The target was an integron cassette protein from Paenibacillus, annotated as containing a VCH-CASS1 chain domain. Its binding site lay near the C-terminal end of the sequence used, where a strand led through a loop into a helix.

Target sequence: MIVLTNSDQMREYLRGVLARAGHHAQNVEACIMALFGGVIAYKDKGTHLEVKEHDGDMKNVLRAQIKGKRYAFTYNHDGQCIEMREDSTRGSVKVSFDDNWTLSRIRTLFASL

Starting antibody Fv: VH: QVQLQESGPGLVKPSETLSLTCTVSGFSVSSYENHWVRQAPGKGLEWLGVIDKDRVPLYNTPFTSRLTISVDTSKNQFSLKLSSVTAADTAVYYCARDVALYIDHWGQGTLVTVSS VL: EIVLTQSPDFQSVTPKEKVTITCRASQSAGSLLHWYQQKPDQSPKLLIKHISELYSGIPSRFSGSGSGTDFTLTINSLEAEDAATYYCQQLLKVPFTFGQGTKLEIK

Predicted complex (target, then binder):
């Protein structure tokens, strides 16, 4: 896992995720922007976002702490959705997101955690 | 006290538009997501659609061409219009409030019969 | 579409028995799986939200469990007033489907 400690790292991560979604996950592009904004707005103060790496490259796995609990966000290619899992990518699916998730509904999810 | 109350005609002719209003009290209609659900006599619950806090509706697939859900914040109401009705649309219609991705309160329901 | 299949469709039960109702989803419903009780000629009433969280005012004899695609509603000591139809619903993926219902009757 790579710790995102500054805005340039966050920019690189988000741009990479959006570029990959544009090629093979177009049904979740709006969700990616809304979820990234939601994670930043609701993550616990003083904690950092973590991203999975493979061979030095950032992957489509983000971890954050929200209200004392850790969550992992990962793309499920077969389900064509972004999964929010408890603790890690091996945790149970709490929520999965696709294009039918409105901004309002995503805000409600984060506010209710 | 949170309350939802459905109102509208109990009888609608085939091919016409079914129009219902849900009047809410104890909360602002614009502060929550609000659903329409129906139940044909002797049958289970069928989700029709929802309207979110930004007034963006989502509809159950079979209804996308016939169903409109809208909000009137000045009257604290949200509404359902279902066009081109048939006898298959005979049901009790419920409005319901979504708080935090669960429905916590339901209206009493209103029976709408589609008959010549 | 996430199809929710409840089991059994109908059950006749003796008071004070433990009753188990299952809800199986055709794909993961995450944690956005809820249970409702509907008595004859009444509106549905929320029992359990988010799989296992007992709603305010609901008796502790009701409990929920499960994850992913398999969910269970349990009534630990059935009372006569629990005769009703029970529905699961998922609020994860549009359309926000209900199970077909499970009717409980008292012997």
């Amino acid at each position: 896992m790579i710790v995102l400690t500054n805005s340039d790292q966050m920019r690189e991560y988000l741009r990479g995720v959006l570029a990959r979604a544009g090629h093979h996950a177009q049904n979740v592009e709006a969700c990616i922007m809304a979820l990234f904004g939601g994670v930043i707005a609701y993550k616990d103060k003083g904690t950092h976002l973590e991203v999975k790496e493979h061979d030095g490259d950032m992957k489509n796995v983000l971890r954050a702490q929200i209200k004392g609990k850790r969550y992992a966000f990962t793309y499920n290619h077969d389900g064509q959705c972004i999964e929010m899992r408890e603790d890690s990518t091996r945790g149970s699916v709490k929520v999965s997101f696709d294009d039918n998730w409105t901004l309002s509904r995503i805000r409600t999810l984060f506010a209710s955690l | 006290q949170v309350q939802l109350q459905e109102s509208g005609p109990g009888l609608v002719k085939p091919s016409e538009t079914l129009s219902l209003t849900c009047t809410v009290s104890g909360f602002s209609v614009s502060s929550y997501e609000n659903h329409w659900v129906r139940q044909a006599p002797g049958k289970g619950l069928e989700w029709l659609g929802v309207i979110d806090k930004d007034r963006v509706p989502l509809y159950n697939t079979p209804f996308t061409s016939r169903l409109t859900i809208s909000v009137d914040t000045s009257k604290n109401q949200f509404s359902l219009k279902l066009s081109s009705v048939t006898a298959a649309d005979t049901a009790v219609y419920y409005c319901a409030r979504d708080v935090a991705l669960y429905i916590d309160h339901w209206g009493q329901g209103t029976l709408v019969t589609v008959s010549s | 579409e996430i199809v929710l299949t409840q089991s059994p469709d109908f059950q006749s039960v003796t008071p004070k028995e433990k009753v188990t109702i299952t809800c199986r989803a055709s794909q993961s419903a995450g944690s956005l799986l809820h249970w409702y009780q509907q008595k004859p000629d009444q509106s549905p009433k929320l029992l359990i939200k988010h799989i296992s969280e007992l709603y305010s005012g609901i008796p502790s004899r009701f409990s929920g469990s499960g994850s992913g695609t398999d969910f269970t509603l349990t009534i630990n000591s059935l009372e006569a007033e629990d005769a009703a139809t029970y529905y699961c619903q998922q609020l994860l993926k549009v359309p926000f489907t209900f199970g077909q219902g499970t009717k409980l009757e008292i012997k």

All structures and binding effects described here were predicted by a model, so experiments might tell a different story. Numbering runs sequentially along each chain.

In the starting model, heavy-chain Glu33 formed a salt bridge with target Arg105, while heavy-chain Leu101 nestled among target Trp101, Arg105, Thr108 and Leu109. Light-chain Ser31 held the strand through backbone hydrogen bonding with target Lys94. Each trial was compared with the best design up to that point, called the parent sequence.

## Trial 1: light-chain position 30

Light-chain p.Gly30Glu made the modelled interaction much weaker. This CDR-L1 glycine had only grazed target Val93 and Lys94. The variant could not be placed reliably on the target, so no new contacts were available to explain the loss.

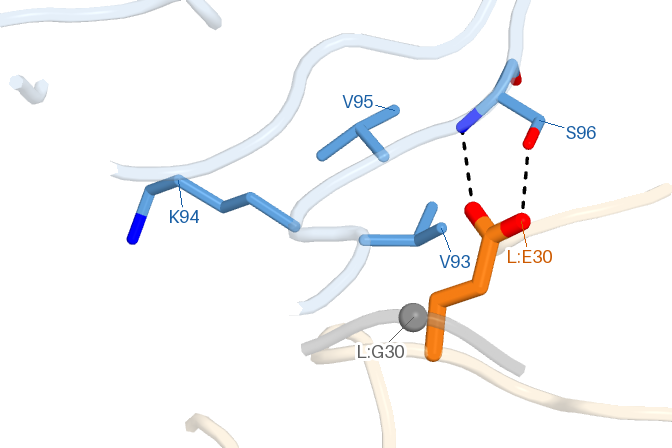
Light-chain p.Gly30Glu beside target Val93, Lys94, Val95 and Ser96, with the old residue gray, the new one orange and the target's residues blue. Only one of the repeated predictions is pictured each time, with dashes for its possible hydrogen bonds; the text follows the consensus of the predictions, so the two can differ.

## Trial 2: light-chain position 92

With light-chain p.Leu92Gln, the modelled interaction got stronger, and the change was carried forward. Like the leucine, this CDR-L3 glutamine lay against target Val95 and Ser96 and made a backbone hydrogen bond to target Trp101. It also hydrogen-bonded to the backbone of target Ser96, suggesting that an amide suited the strand's exposed polar groups better than a hydrocarbon did.

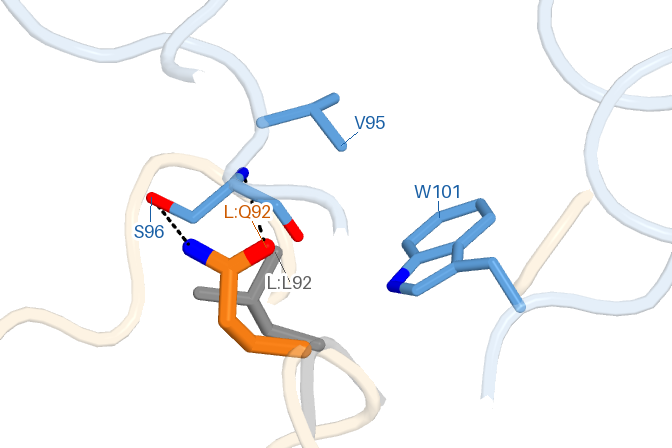
Light-chain p.Leu92Gln with target Val95, Ser96 and Trp101.

## Trial 3: light-chain position 96

Light-chain p.Phe96Asp weakened the modelled interaction sharply. The CDR-L3 phenylalanine had rested against target Arg105. Aspartate formed a salt bridge there instead, but the backbone of light-chain Leu91 lost its hydrogen bond to that arginine. With heavy-chain Glu33 already supplying a countercharge, a broad ring was probably more useful than another acid.

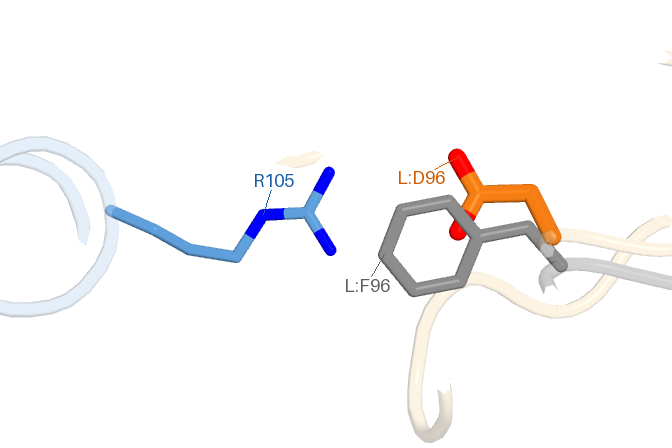
Light-chain p.Phe96Asp next to target Arg105.

## Trial 4: heavy-chain position 31

After heavy-chain p.Ser31Asp, the modelled interaction was essentially unchanged, and the parent sequence was retained. Neither side chain at this CDR-H1 position touched the target consistently, so the added charge apparently had little to act on.

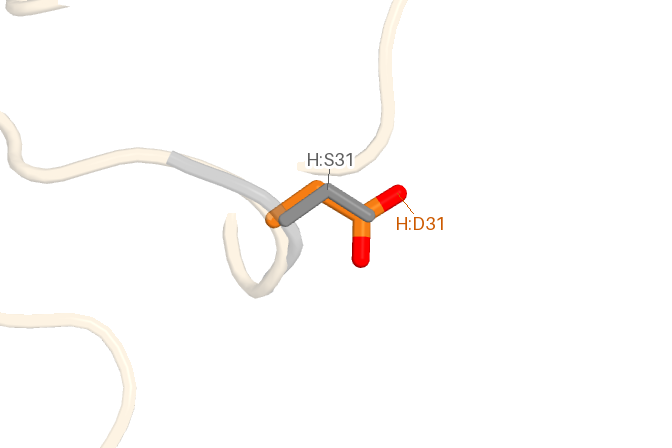
Heavy-chain p.Ser31Asp, with no target residue near enough to draw.

## Trial 5: heavy-chain position 101

Heavy-chain p.Leu101Pro left the modelled interaction far weaker. The CDR-H3 leucine had fitted against target Trp101, Arg105, Thr108 and Leu109, and the variant gave no dependable binding arrangement. Proline's shorter reach and restricted backbone may have spoiled both the packing and the loop's shape.

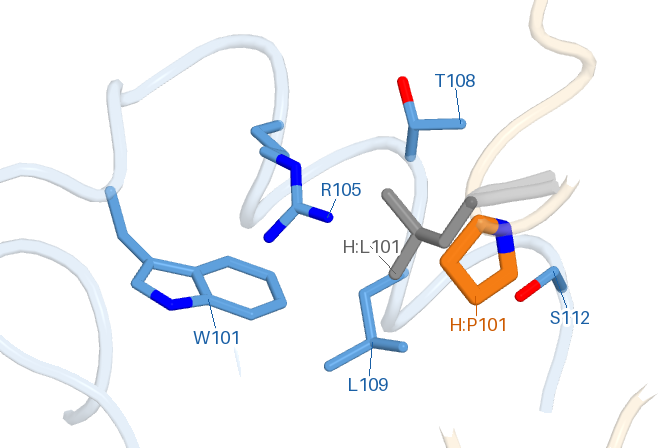
Heavy-chain p.Leu101Pro among target Trp101, Arg105, Thr108 and Leu109.

## Trial 6: light-chain position 30

With light-chain p.Gly30Arg, the modelled interaction got weaker. Where glycine had scarcely met the target, arginine made a salt bridge to target Glu83, lay against Val93 and Val95, and hydrogen-bonded to Ser96. Light-chain Gln92, however, lost its packing against target Val95.

The added contacts did not explain the decline. Since glutamate had also fared poorly, this position may have needed glycine's small size or backbone freedom.

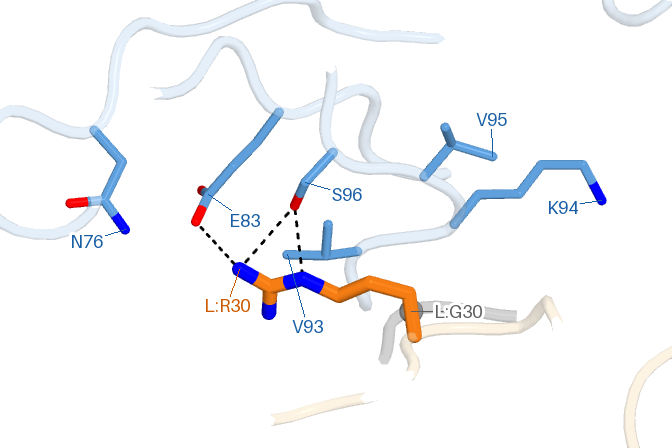
Light-chain p.Gly30Arg with target Glu83, Val93, Val95 and Ser96.

## Trial 7: heavy-chain positions 53 and 55

Heavy-chain p.Lys53Pro + p.Arg55Glu, both in CDR-H2, weakened the modelled interaction. The lysine's hydrogen bond to target Thr108 gave way to proline packing against target Ser104, and light-chain Gln92 lost its backbone hydrogen bond to target Trp101. Heavy-chain position 55 had no lasting contact before or after, but this trial alone could not separate the changes.

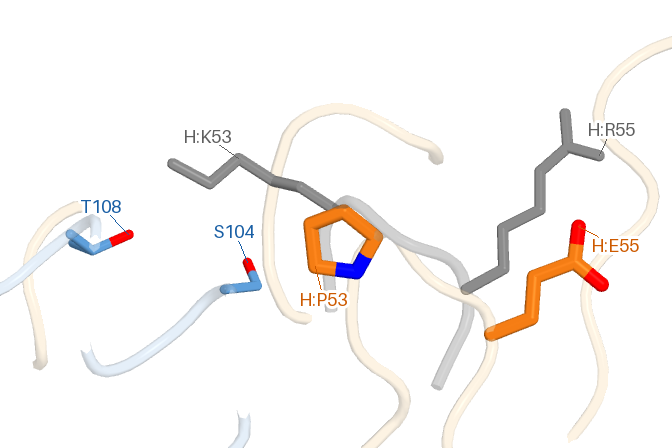
Heavy-chain p.Lys53Pro + p.Arg55Glu with target Ser104 and Thr108.

## Trial 8: heavy-chain position 53

On its own, heavy-chain p.Lys53Pro also gave a weaker modelled interaction. The hydrogen bond to target Thr108 disappeared again, and proline merely brushed target Ser104. This change was therefore enough to cause a decline, plausibly because proline lacked lysine's reach and hydrogen-bond donor.

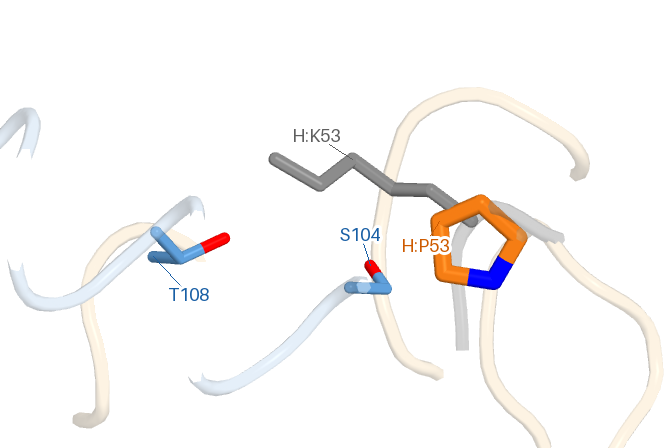
Heavy-chain p.Lys53Pro near target Ser104 and Thr108.

## Trial 9: heavy-chain position 56 and light-chain position 32

Under heavy-chain p.Val56Ala + light-chain p.Leu32Phe, the modelled interaction became much weaker. The CDR-H2 valine had made only glancing contact with target Thr102, while the CDR-L1 leucine had sat against target Val95 and Trp101. The variant's placement was too uncertain to interpret, and neither change could be singled out.

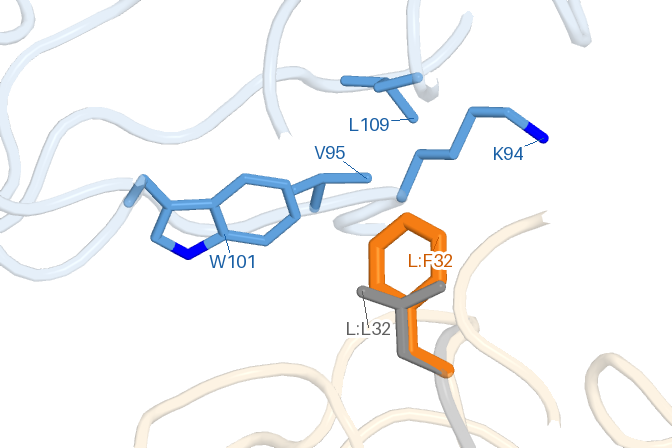
Light-chain p.Leu32Phe, overlaid on the parent sequence's pose, with target Lys94, Val95, Trp101 and Leu109.

## Trial 10: heavy-chain position 58

Heavy-chain p.Leu58Gln strengthened the modelled interaction and joined the parent sequence. The CDR-H2 leucine had leaned on target Thr102, whereas glutamine hydrogen-bonded to target Arg105 and the backbone of target Asn100. An amide can both donate and accept hydrogen bonds, which likely suited this polar patch. That apparently outweighed losing the light-chain Leu91 backbone bond to target Arg105 and the light-chain Gln92 packing against target Val95.

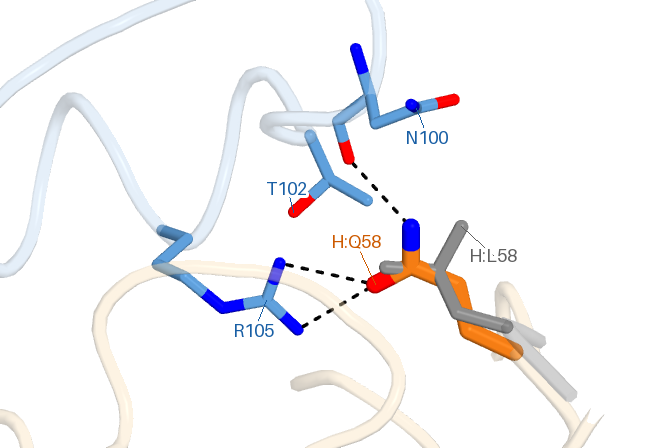
Heavy-chain p.Leu58Gln with target Asn100, Thr102 and Arg105.

## Trial 11: heavy-chain position 53

Following heavy-chain p.Lys53Glu, the modelled interaction got weaker. Glutamate gave up lysine's hydrogen bond to target Thr108 for packing and hydrogen bonding with target Ser104, which also gained a bond from heavy-chain Asp52. As with proline, contact with that serine seemed a poor substitute for reaching the threonine a helical turn away.

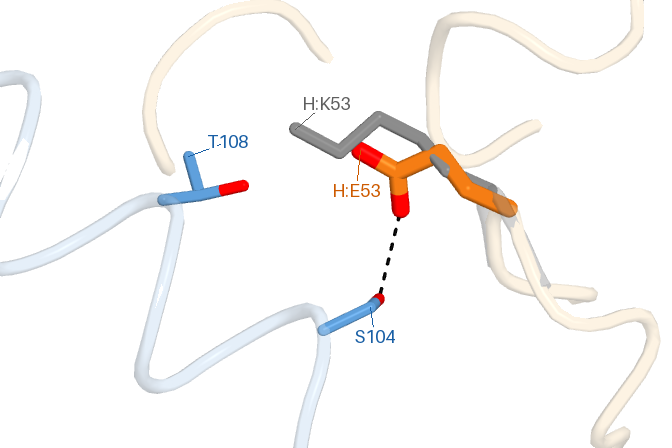
Heavy-chain p.Lys53Glu beside target Ser104 and Thr108.

## Trial 12: heavy-chain positions 56 and 99

Heavy-chain p.Val56Ile + p.Val99Pro produced a stronger modelled interaction, and both changes were kept. Isoleucine only skimmed target Thr102, as valine had. The CDR-H3 proline lightly touched target Thr108, where its predecessor had made no regular contact.

Nearby, heavy-chain Asp52 shifted its packing from target Ser104 to Thr102 and gained a hydrogen bond to that serine. A subtle adjustment of the loops might explain the gain, but neither change was tested alone.

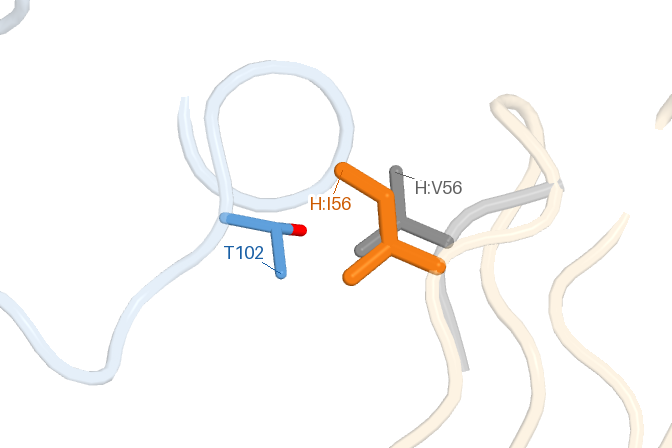
Heavy-chain p.Val56Ile next to target Thr102.

## Trial 13: heavy-chain position 101 and light-chain position 96

Heavy-chain p.Leu101Trp + light-chain p.Phe96Tyr greatly weakened the modelled interaction. Both original residues had pressed against target Arg105, with the leucine also meeting target Trp101 and Leu109. No trustworthy pose emerged for the variant. The larger side chains may have crowded the arginine, though their separate effects remained unknown.

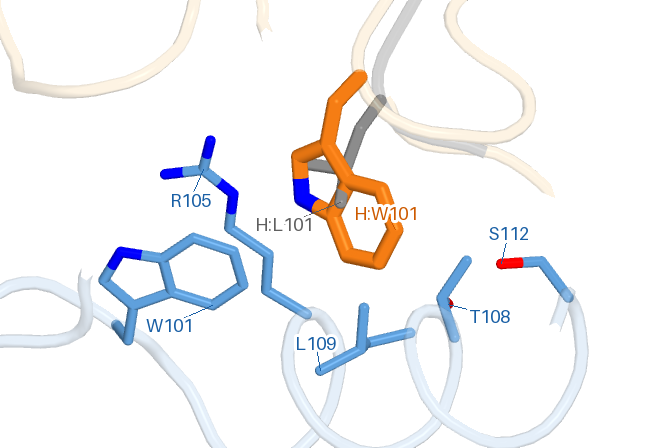
Heavy-chain p.Leu101Trp among target Trp101, Arg105, Thr108 and Leu109.

## Trial 14: heavy-chain position 52

With heavy-chain p.Asp52Tyr, the modelled interaction grew weaker. The CDR-H2 aspartate had hydrogen-bonded to target Thr102 and Ser104. Tyrosine simply rested against the serine, and heavy-chain Lys53 lost its bond to target Thr108. A compact carboxylate probably matched the hydroxyl groups at the start of the helix better than a bulky ring.

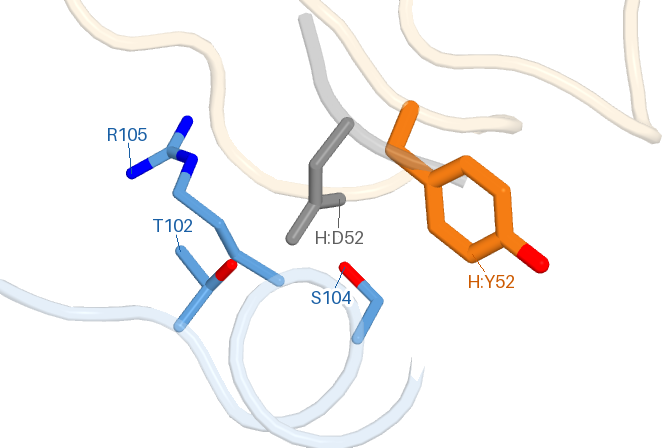
Heavy-chain p.Asp52Tyr with target Thr102, Ser104 and Arg105.

## Trial 15: light-chain position 32

Tested alone, light-chain p.Leu32Phe made the modelled interaction weaker. Phenylalanine preserved leucine's contacts with target Val95 and Trp101 and also reached target Leu109, so the contacts offered no clear explanation. The rigid ring may have fitted this hydrophobic patch less comfortably.

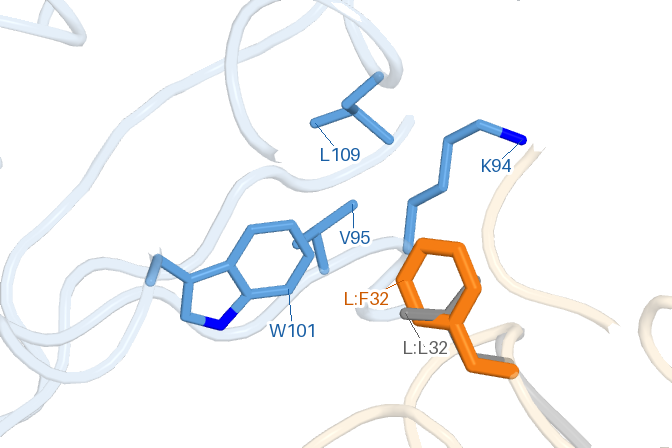
Light-chain p.Leu32Phe beside target Lys94, Val95, Trp101 and Leu109.

## The resulting design

The best design came from trial 12 and combined heavy-chain p.Val56Ile + p.Leu58Gln + p.Val99Pro with light-chain p.Leu92Gln. Its modelled interaction was much stronger than that of the starting antibody, and its interface was predicted with confidence.

Final sequence: VH: QVQLQESGPGLVKPSETLSLTCTVSGFSVSSYENHWVRQAPGKGLEWLGVIDKDRIPQYNTPFTSRLTISVDTSKNQFSLKLSSVTAADTAVYYCARDPALYIDHWGQGTLVTVSS VL: EIVLTQSPDFQSVTPKEKVTITCRASQSAGSLLHWYQQKPDQSPKLLIKHISELYSGIPSRFSGSGSGTDFTLTINSLEAEDAATYYCQQLQKVPFTFGQGTKLEIK

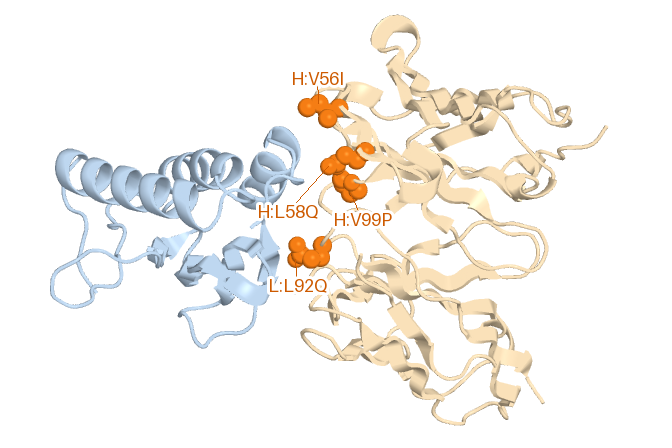
The whole final complex, with the target pale blue, the antibody pale orange and side chains that differ from the start as orange spheres.

## What the predictions favored

Around target Arg105, the predictions favored an acid at heavy-chain position 33, an amide at heavy-chain 58, and nonpolar packing from heavy-chain Leu101 and light-chain Phe96. The target's hydroxyl groups were best served by heavy-chain Asp52 bonding to Thr102 and Ser104, and by the long heavy-chain Lys53 reaching Thr108. At the fringe, heavy-chain Ile56 and Pro99 were favored as a pair.

Along the strand, the preferred light chain kept Gly30, used Ser31 and Gln92 to hydrogen-bond with the target backbone, and set the medium-sized Leu32 against target Val95 and Trp101.

The predictions argued against long charged residues at light-chain 30, aspartate at light-chain 96, and aromatic rings at light-chain 32 or heavy-chain 52. They also disfavored proline at heavy-chain 53 or 101, glutamate at heavy-chain 53, and enlarging heavy-chain 101 and light-chain 96 together. Extra contacts alone were a poor guide: the single changes that strengthened predicted binding each replaced a leucine with a glutamine that reached the target's backbone.